Mutational analysis of a nanobody designed against coatomer subunit zeta

The target was coatomer subunit zeta from Saponaria officinalis.

Target sequence: MAYRDLTPLVKNILLLDSEGKRVAVKYYSDDWGTHAAKLAYEKSVFTKTQKTNARTEAEITMFDNHIVIYKFVQDLHVFVTGGDDENELILDAVLQGFFDAVTLLLRNKVDKSEAL

Starting nanobody, numbered sequentially along the chain: QVQLVETGGGLVQAGGSLRLSCAASGRTSSIYYMAWFRQAPGTEREFVALINKGGRTIYADSVKGRFVISRDNDKNMAYLQMNSLKSEDTAIYYCGASDDPTFIIVRHLDFYDYWGQGTQVTVSS

A model of the two together, with the target as the first chain:
Amino acid sequence: MAYRDLTPLVKNILLLDSEGKRVAVKYYSDDWGTHAAKLAYEKSVFTKTQKTNARTEAEITMFDNHIVIYKFVQDLHVFVTGGDDENELILDAVLQGFFDAVTLLLRNKVDKSEAL
Amino acid sequence: QVQLVETGGGLVQAGGSLRLSCAASGRTSSIYYMAWFRQAPGTEREFVALINKGGRTIYADSVKGRFVISRDNDKNMAYLQMNSLKSEDTAIYYCGASDDPTFIIVRHLDFYDYWGQGTQVTVSS
Repeated sequence: MAYRDLTPLVKNILLLDSEGKRVAVKYYSDDWGTHAAKLAYEKSVFTKTQKTNARTEAEITMFDNHIVIYKFVQDLHVFVTGGDDENELILDAVLQGFFDAVTLLLRNKVDKSEAL
Repeated sequence: QVQLVETGGGLVQAGGSLRLSCAASGRTSSIYYMAWFRQAPGTEREFVALINKGGRTIYADSVKGRFVISRDNDKNMAYLQMNSLKSEDTAIYYCGASDDPTFIIVRHLDFYDYWGQGTQVTVSS
């Protein structure tokens, strides 16, 4: 549904490794219309954030008109890009839920070794 | 080549309201992000609110629902409407601005290219 008045709450969720490569990604909006546009966005968010210390608290960023909240979990970089008109409280709740899910998957990764 | 001047600070009772203004002059067409920070004695400068050129905003948790940032691109002004003021809002408030339209980390001072001299806000109990 690409209805403008029903813009998704979240435009994308990215899970990148410490080299910036995809571990898991999901795009909910048409803002990145090609595979190349998605990869360019992922490279940009990784490159601009990789040297920050976002392990204790999530960092809030803006890329042009997109609000992006991110946090590092072990060797994984987790990003949530907000929808139009979203406030940070809703994005923080989404990031926390996704962070909890990633934490659970990392426990299963230890049991299942490289199952990602 | 951008100068920022804050006005509107003063003394106000707890529960009161105050509106801060930040006037930008010089090569203002390059300004994409405008933000307010504050610094209480003995603390580091902390993020309050940010607005981009298109009007999209971000607020610190401590001020959400009480403060409203706005801007007038034609007048090169940013504003901070502060409501329901508390004693912990007492600080020098600084206006910051950034030229980079592509990226900013809102709490990191290094991402702001220009700063004003600050305006004092004092909230009495």

Binding was never measured; all structures and effects described here were computed by a structure prediction model.

The first step introduced I105Y, and the model expected greatly diminished binding relative to the starting design, which remained the template. Ile105, in the nanobody's CDR3, had rested against target residues Thr52, Glu59 and Thr61. With tyrosine there, the complex could not be modelled reliably. A site that accommodated a compact, branched side chain may have lacked room for a phenol ring.

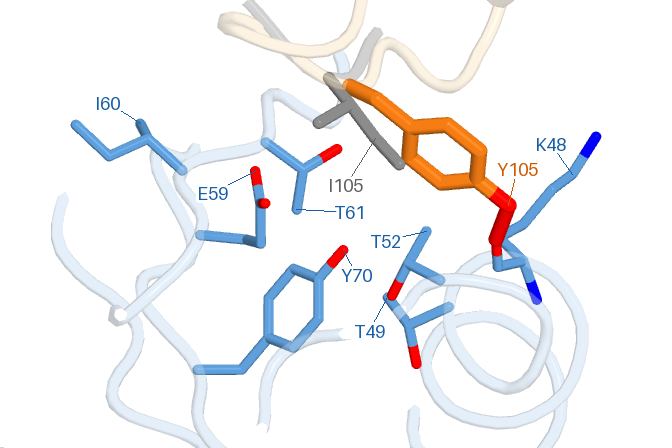
I105Y near target Thr52, Glu59 and Thr61, with the old side chain in gray, the new one in orange and target residues in blue. Throughout, dashed lines are the polar contacts of just the one model drawn; the text goes by what most predictions agree on, which may be fewer bonds.

Binding-wise, the Y33V variant was predicted to be essentially unchanged, and it was not retained. Tyr33 of CDR1 had lain against target Met62 and hydrogen-bonded to the backbone of Met62 and Asp64, whereas valine made no persistent contact. In CDR2, Asn52 and Arg56 lost their bonds to target Asn65, and Arg56 turned from Gly83 towards Glu86 and Glu88. Either the tyrosine contributed little or this rearrangement compensated for its loss.

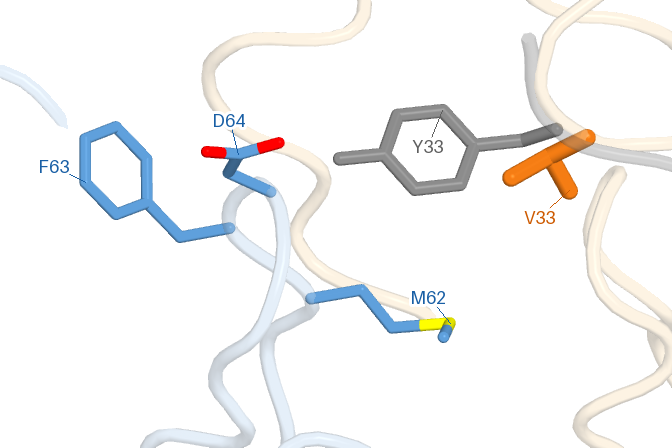
Y33V beside target Met62, Phe63 and Asp64.

For D99T+H108R, the predicted outcome was tighter binding, and the variant became the template. Position 99 of CDR3 had no lasting target contact as either aspartate or threonine. His108 had touched target Thr52 and hydrogen-bonded to Glu59, while arginine only grazed them, so the contacts did not explain the gain. Removing an acid and adding a base may have suited the acidic surface nearby, but neither mutation was tested alone.

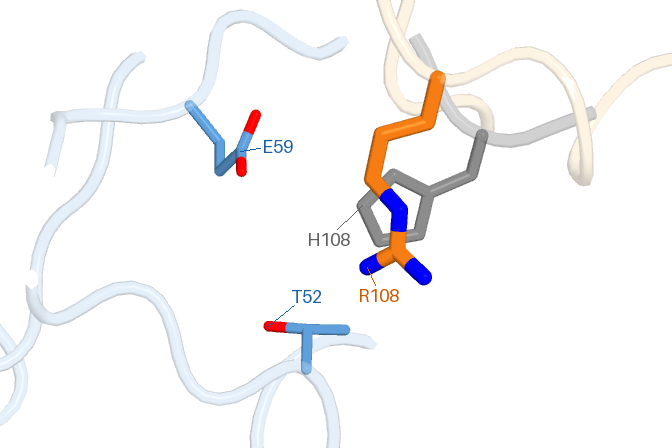
H108R with target Thr52 and Glu59.

Given F103V, the model expected diminished binding, and the template was kept. Phe103 of CDR3 had bridged Lys48 and Thr49 on a target helix and Thr61 and Phe63 on a target strand. Valine reached only Lys48 and Phe63. Its neighbours were also affected: Ile104 gained a backbone hydrogen bond to target Thr61 but lost its packing against Met62, and Ile105 lost contact with Thr61. Valine was probably too short to fill the space between helix and strand.

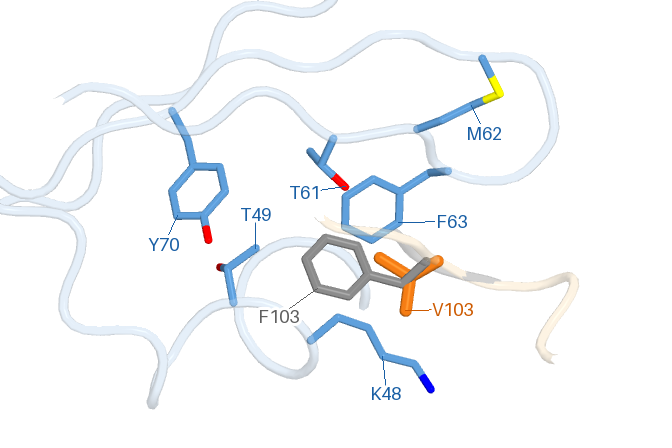
F103V among target Lys48, Thr49, Thr61 and Phe63.

In predicted binding, the F103L variant was about equal to the template, which it did not replace. Leucine gave up target Thr49 but preserved the contacts with Lys48, Thr61 and Phe63. Set beside valine, this suggested that hydrophobic bulk reaching Thr61 mattered more than an aromatic ring.

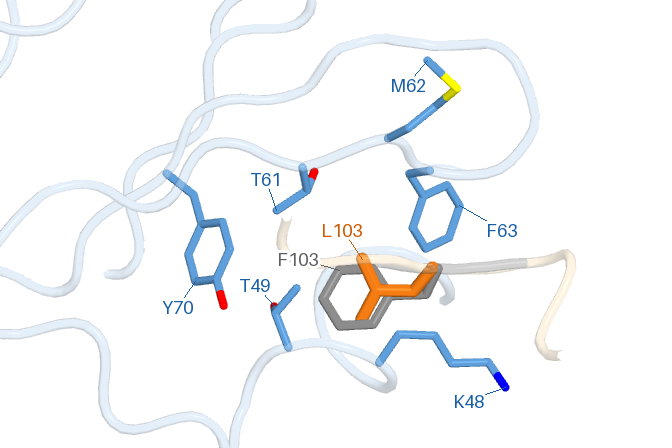
F103L among target Lys48, Thr49, Thr61 and Phe63.

The next step, Y33H+I58L, gave a binder predicted to be far looser than the template and was discarded. The Tyr33 contacts with target Met62 and Asp64 were at stake, as was the packing of Ile58, in CDR2, against target Met62 and Ile67. No dependable binding arrangement emerged. The earlier tolerance of valine at position 33 cast some suspicion on the altered branching at position 58, although histidine could have been disruptive in its own right.

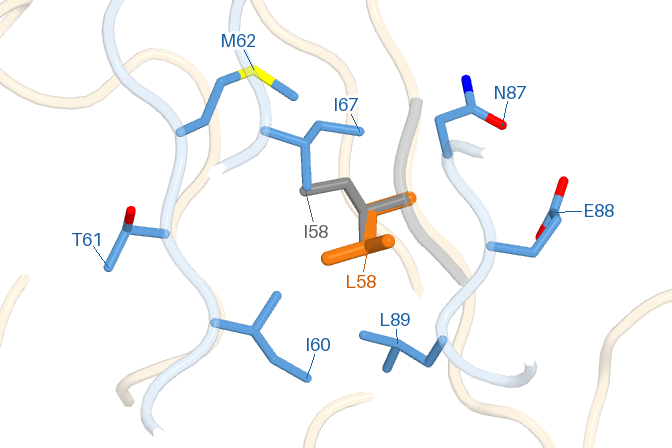
I58L near target Ile60, Met62 and Ile67, with the variant superimposed on the earlier design's pose.

With G54R+R108V, the model expected diminished binding, and neither mutation was kept. Gly54 of CDR2 had made no regular contact, whereas arginine formed a salt bridge with target Asp84. However, the nanobody's Asn52 lost target Met62 and Asn65, and Arg56 exchanged its bond to Asn65 for interactions with Glu86 and Glu88. Val108 lacked even the faint contacts of arginine with target Thr52 and Glu59. The new salt bridge apparently did not offset the disturbance of CDR2, the loss of Arg108, or both.

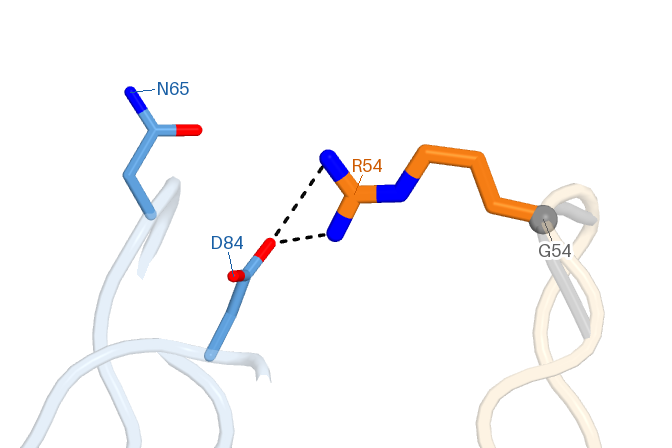
G54R near target Asn65 and Asp84, with the old binder superimposed on the new pose.

Binding-wise, the I104L variant was modelled as roughly unchanged, so the template stood. Ile104 of CDR3 had both paired with the backbone of target Met62 and leaned on that residue. Leucine kept only the backbone hydrogen bond. The nanobody's Asn52 and Arg56 also lost their packing against Met62, while Val106 gained contact with target Thr61. The exact side-chain fit at position 104 therefore seemed secondary to the backbone pairing.

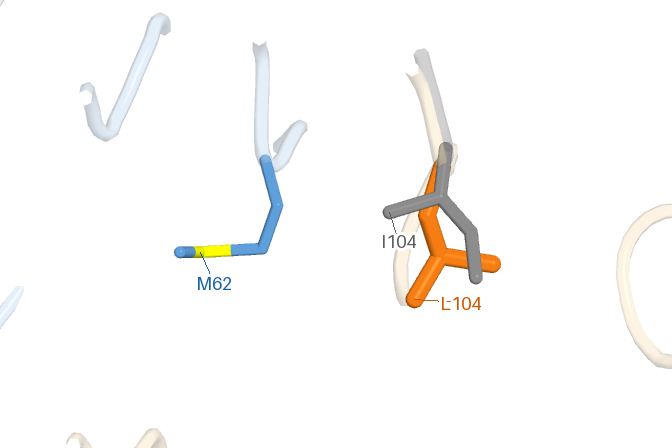
I104L beside target Met62.

For I104G, the prediction was much looser binding, and the mutation was rejected. The model could no longer place the nanobody with confidence. Glycine can in principle make the same backbone bond to target Met62, and leucine had shown that packing against it was dispensable. The likelier cause was that flexible glycine failed to hold CDR3 in the extended shape needed to pair with the target strand.

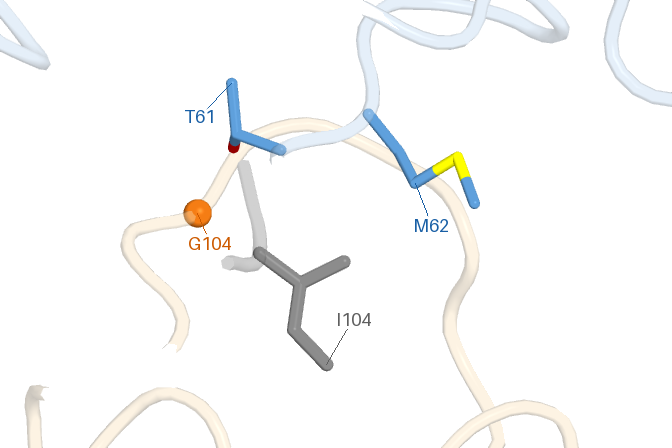
I104G beside target Thr61 and Met62.

Given T57A+I105G, the model expected greatly diminished binding, and the template was unaltered. Thr57 of CDR2 had only brushed target Ile67, whereas Ile105 had been seated against Thr52, Glu59 and Thr61. The variant yielded no reliable complex. Removing the Ile105 side chain was the more plausible cause, since it would both vacate that site and loosen the CDR3 backbone, but a contribution from T57A could not be excluded.

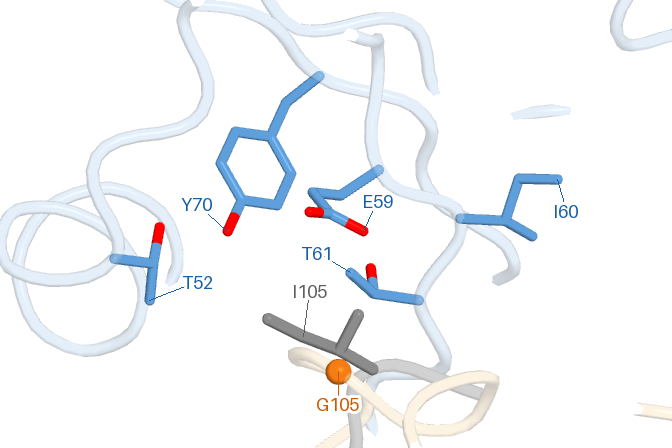
I105G near target Thr52, Glu59 and Thr61, with the variant superimposed on the earlier design's pose.

Binding by the R56F variant was predicted to be severely impaired, and it was set aside. Arg56 had lain across target Met62 and Ile67, hydrogen-bonded to the backbone of Asn65 and Gly83, and formed a salt bridge with Asp84. With phenylalanine, the position of the nanobody became uncertain. A phenyl ring offers hydrophobic surface but neither charge nor hydrogen-bond donors, which this acidic region probably required.

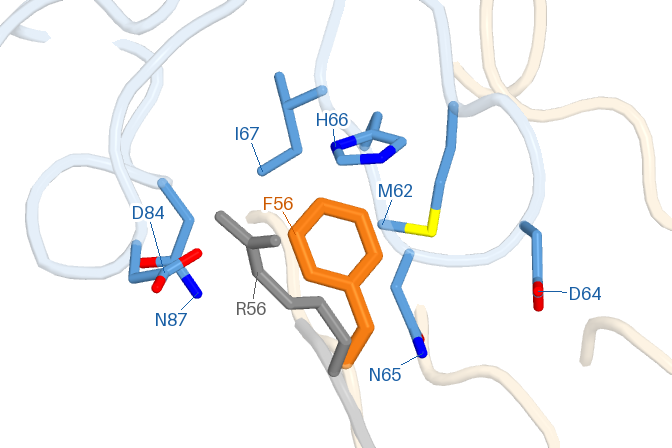
R56F near target Met62, Asn65, Ile67 and Asp84, with the variant superimposed on the earlier design's pose.

The step to L50M+R107L produced a binder likely, by prediction, to be far looser than the template, and it was not pursued. Leu50 of CDR2 had contacted target Met62. Arg107 of CDR3 had hydrogen-bonded to the backbone of target Ala58 and, in the starting design, had also formed salt bridges with Glu57 and Glu59. No trustworthy complex was obtained. Leucine could supply none of those polar interactions, but the more flexible methionine might also have unsettled the packing at Met62.

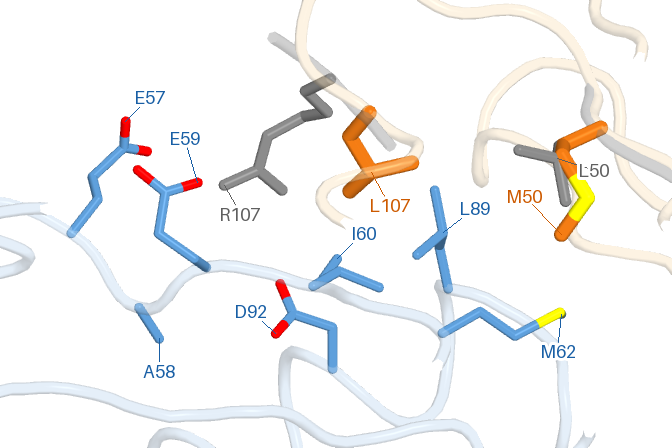
R107L and L50M near target Glu57, Ala58, Glu59 and Met62, with the variant superimposed on the earlier design's pose.

Given F103G, the model expected greatly diminished binding, and phenylalanine was retained. Glycine removed the side chain that had met target Lys48, Thr49, Thr61 and Phe63, and the model did not settle on a binding mode. With leucine tolerated and valine weaker in the predictions, the series pointed to an anchor that depended on hydrophobic size.

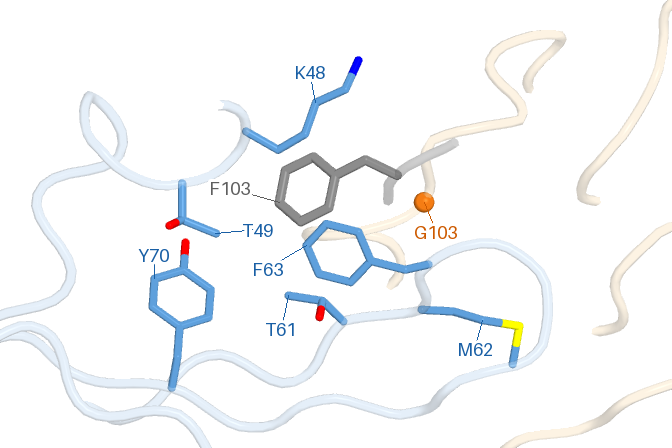
F103G among target Lys48, Thr49, Thr61 and Phe63, with the variant superimposed on the earlier design's pose.

Binding-wise, the L50I+N52R variant was predicted to be improved, and it became the template. Ile50 touched target Met62 as leucine had. Asn52 had contacted Met62 and hydrogen-bonded to Asn65 and the Asp64 backbone; arginine traded these for a salt bridge with target Asp84. The nanobody's Arg56 left Asn65, Ile67 and Gly83 for the Glu86 backbone and a salt bridge with Glu88, and Arg108 settled against target Thr52. Spreading positive charge across the acidic stretch from Asp84 to Glu88 may have helped, although this step could not separate the mutations.

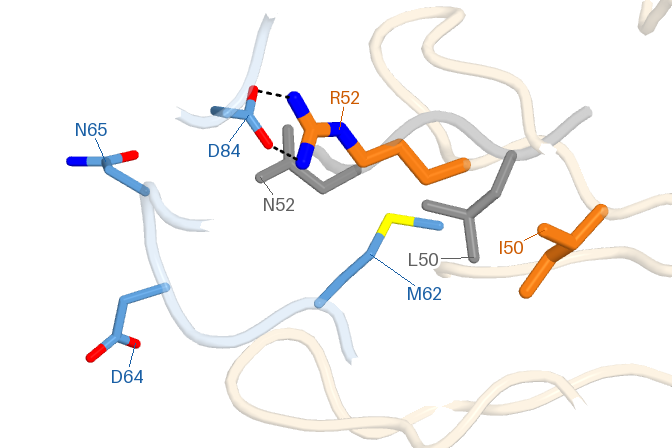
N52R and L50I with target Met62, Asp64, Asn65 and Asp84.

For the reversion I50L, the predicted outcome was much looser binding than that of the new template, so isoleucine stayed. Ile50 had rested on target Met62, and with leucine restored no credible complex was found. Arg52 was thus insufficient by itself. Because leucine had served alongside Asn52, the positions appeared to be coupled, perhaps because β-branched isoleucine supported the CDR2 shape that Arg52 needed.

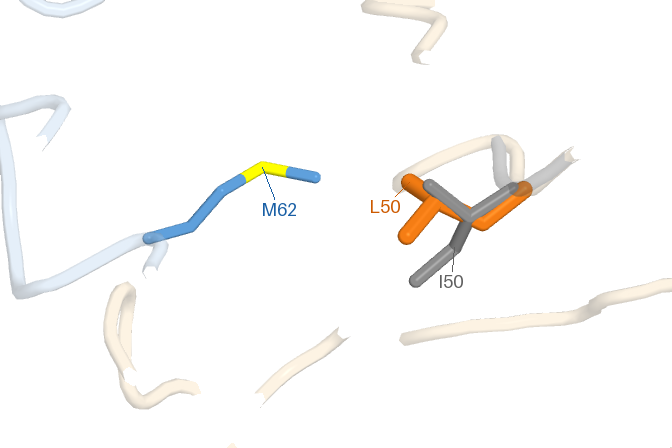
I50L beside target Met62, with the variant superimposed on the earlier design's pose.

Given F111S, the model expected improved binding, and the mutation was carried forward. Neither phenylalanine nor serine at this CDR3 position made sustained contact with the target, so the contacts offered no explanation. An indirect effect on the conformation of the loop was possible.

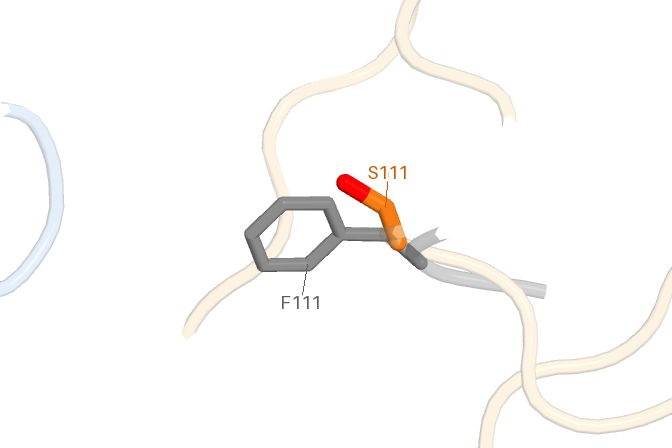
F111S, with no target residue close enough to be drawn.

The best design overall carried L50I+N52R+D99T+H108R+F111S. Its interface was modelled with confidence, and its predicted binding was far better than that of the starting nanobody.

Final sequence: QVQLVETGGGLVQAGGSLRLSCAASGRTSSIYYMAWFRQAPGTEREFVAIIRKGGRTIYADSVKGRFVISRDNDKNMAYLQMNSLKSEDTAIYYCGASTDPTFIIVRRLDSYDYWGQGTQVTVSS

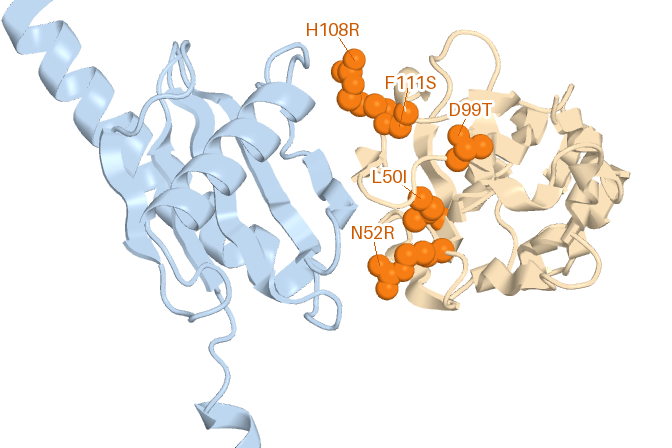
The final complex, with the target in pale blue, the nanobody in pale orange and side chains that differ from the start as orange spheres.

Taken together, the predictions favored an extended CDR3 in which Thr102, Ile104 and Val106 paired backbone to backbone with target Asp64, Met62 and Ile60, respectively. Position 103 needed a large hydrophobic side chain, phenylalanine or leucine, against target Lys48, Thr61 and Phe63. Position 104 accepted isoleucine or leucine, and position 105 fared best with isoleucine, beside target Glu59 and Thr61. The nanobody's Ile58 and the more dispensable Tyr33 covered target Met62.

Around this hydrophobic centre, the predictions favored positive charge. On one side, the nanobody's Arg107 met target Glu57 and Glu59. On the other, Arg52 paired with target Asp84, provided isoleucine occupied position 50, while Arg56 and the framework residue Lys64 engaged target Glu88. The models argued against glycine in the paired CDR3 segment, valine at position 103, tyrosine at 105, phenylalanine at 56, and leucine at 50 alongside Arg52. Hydrophobic replacements of Arg107 and Arg108 were also suspect, although each was tested only together with another mutation.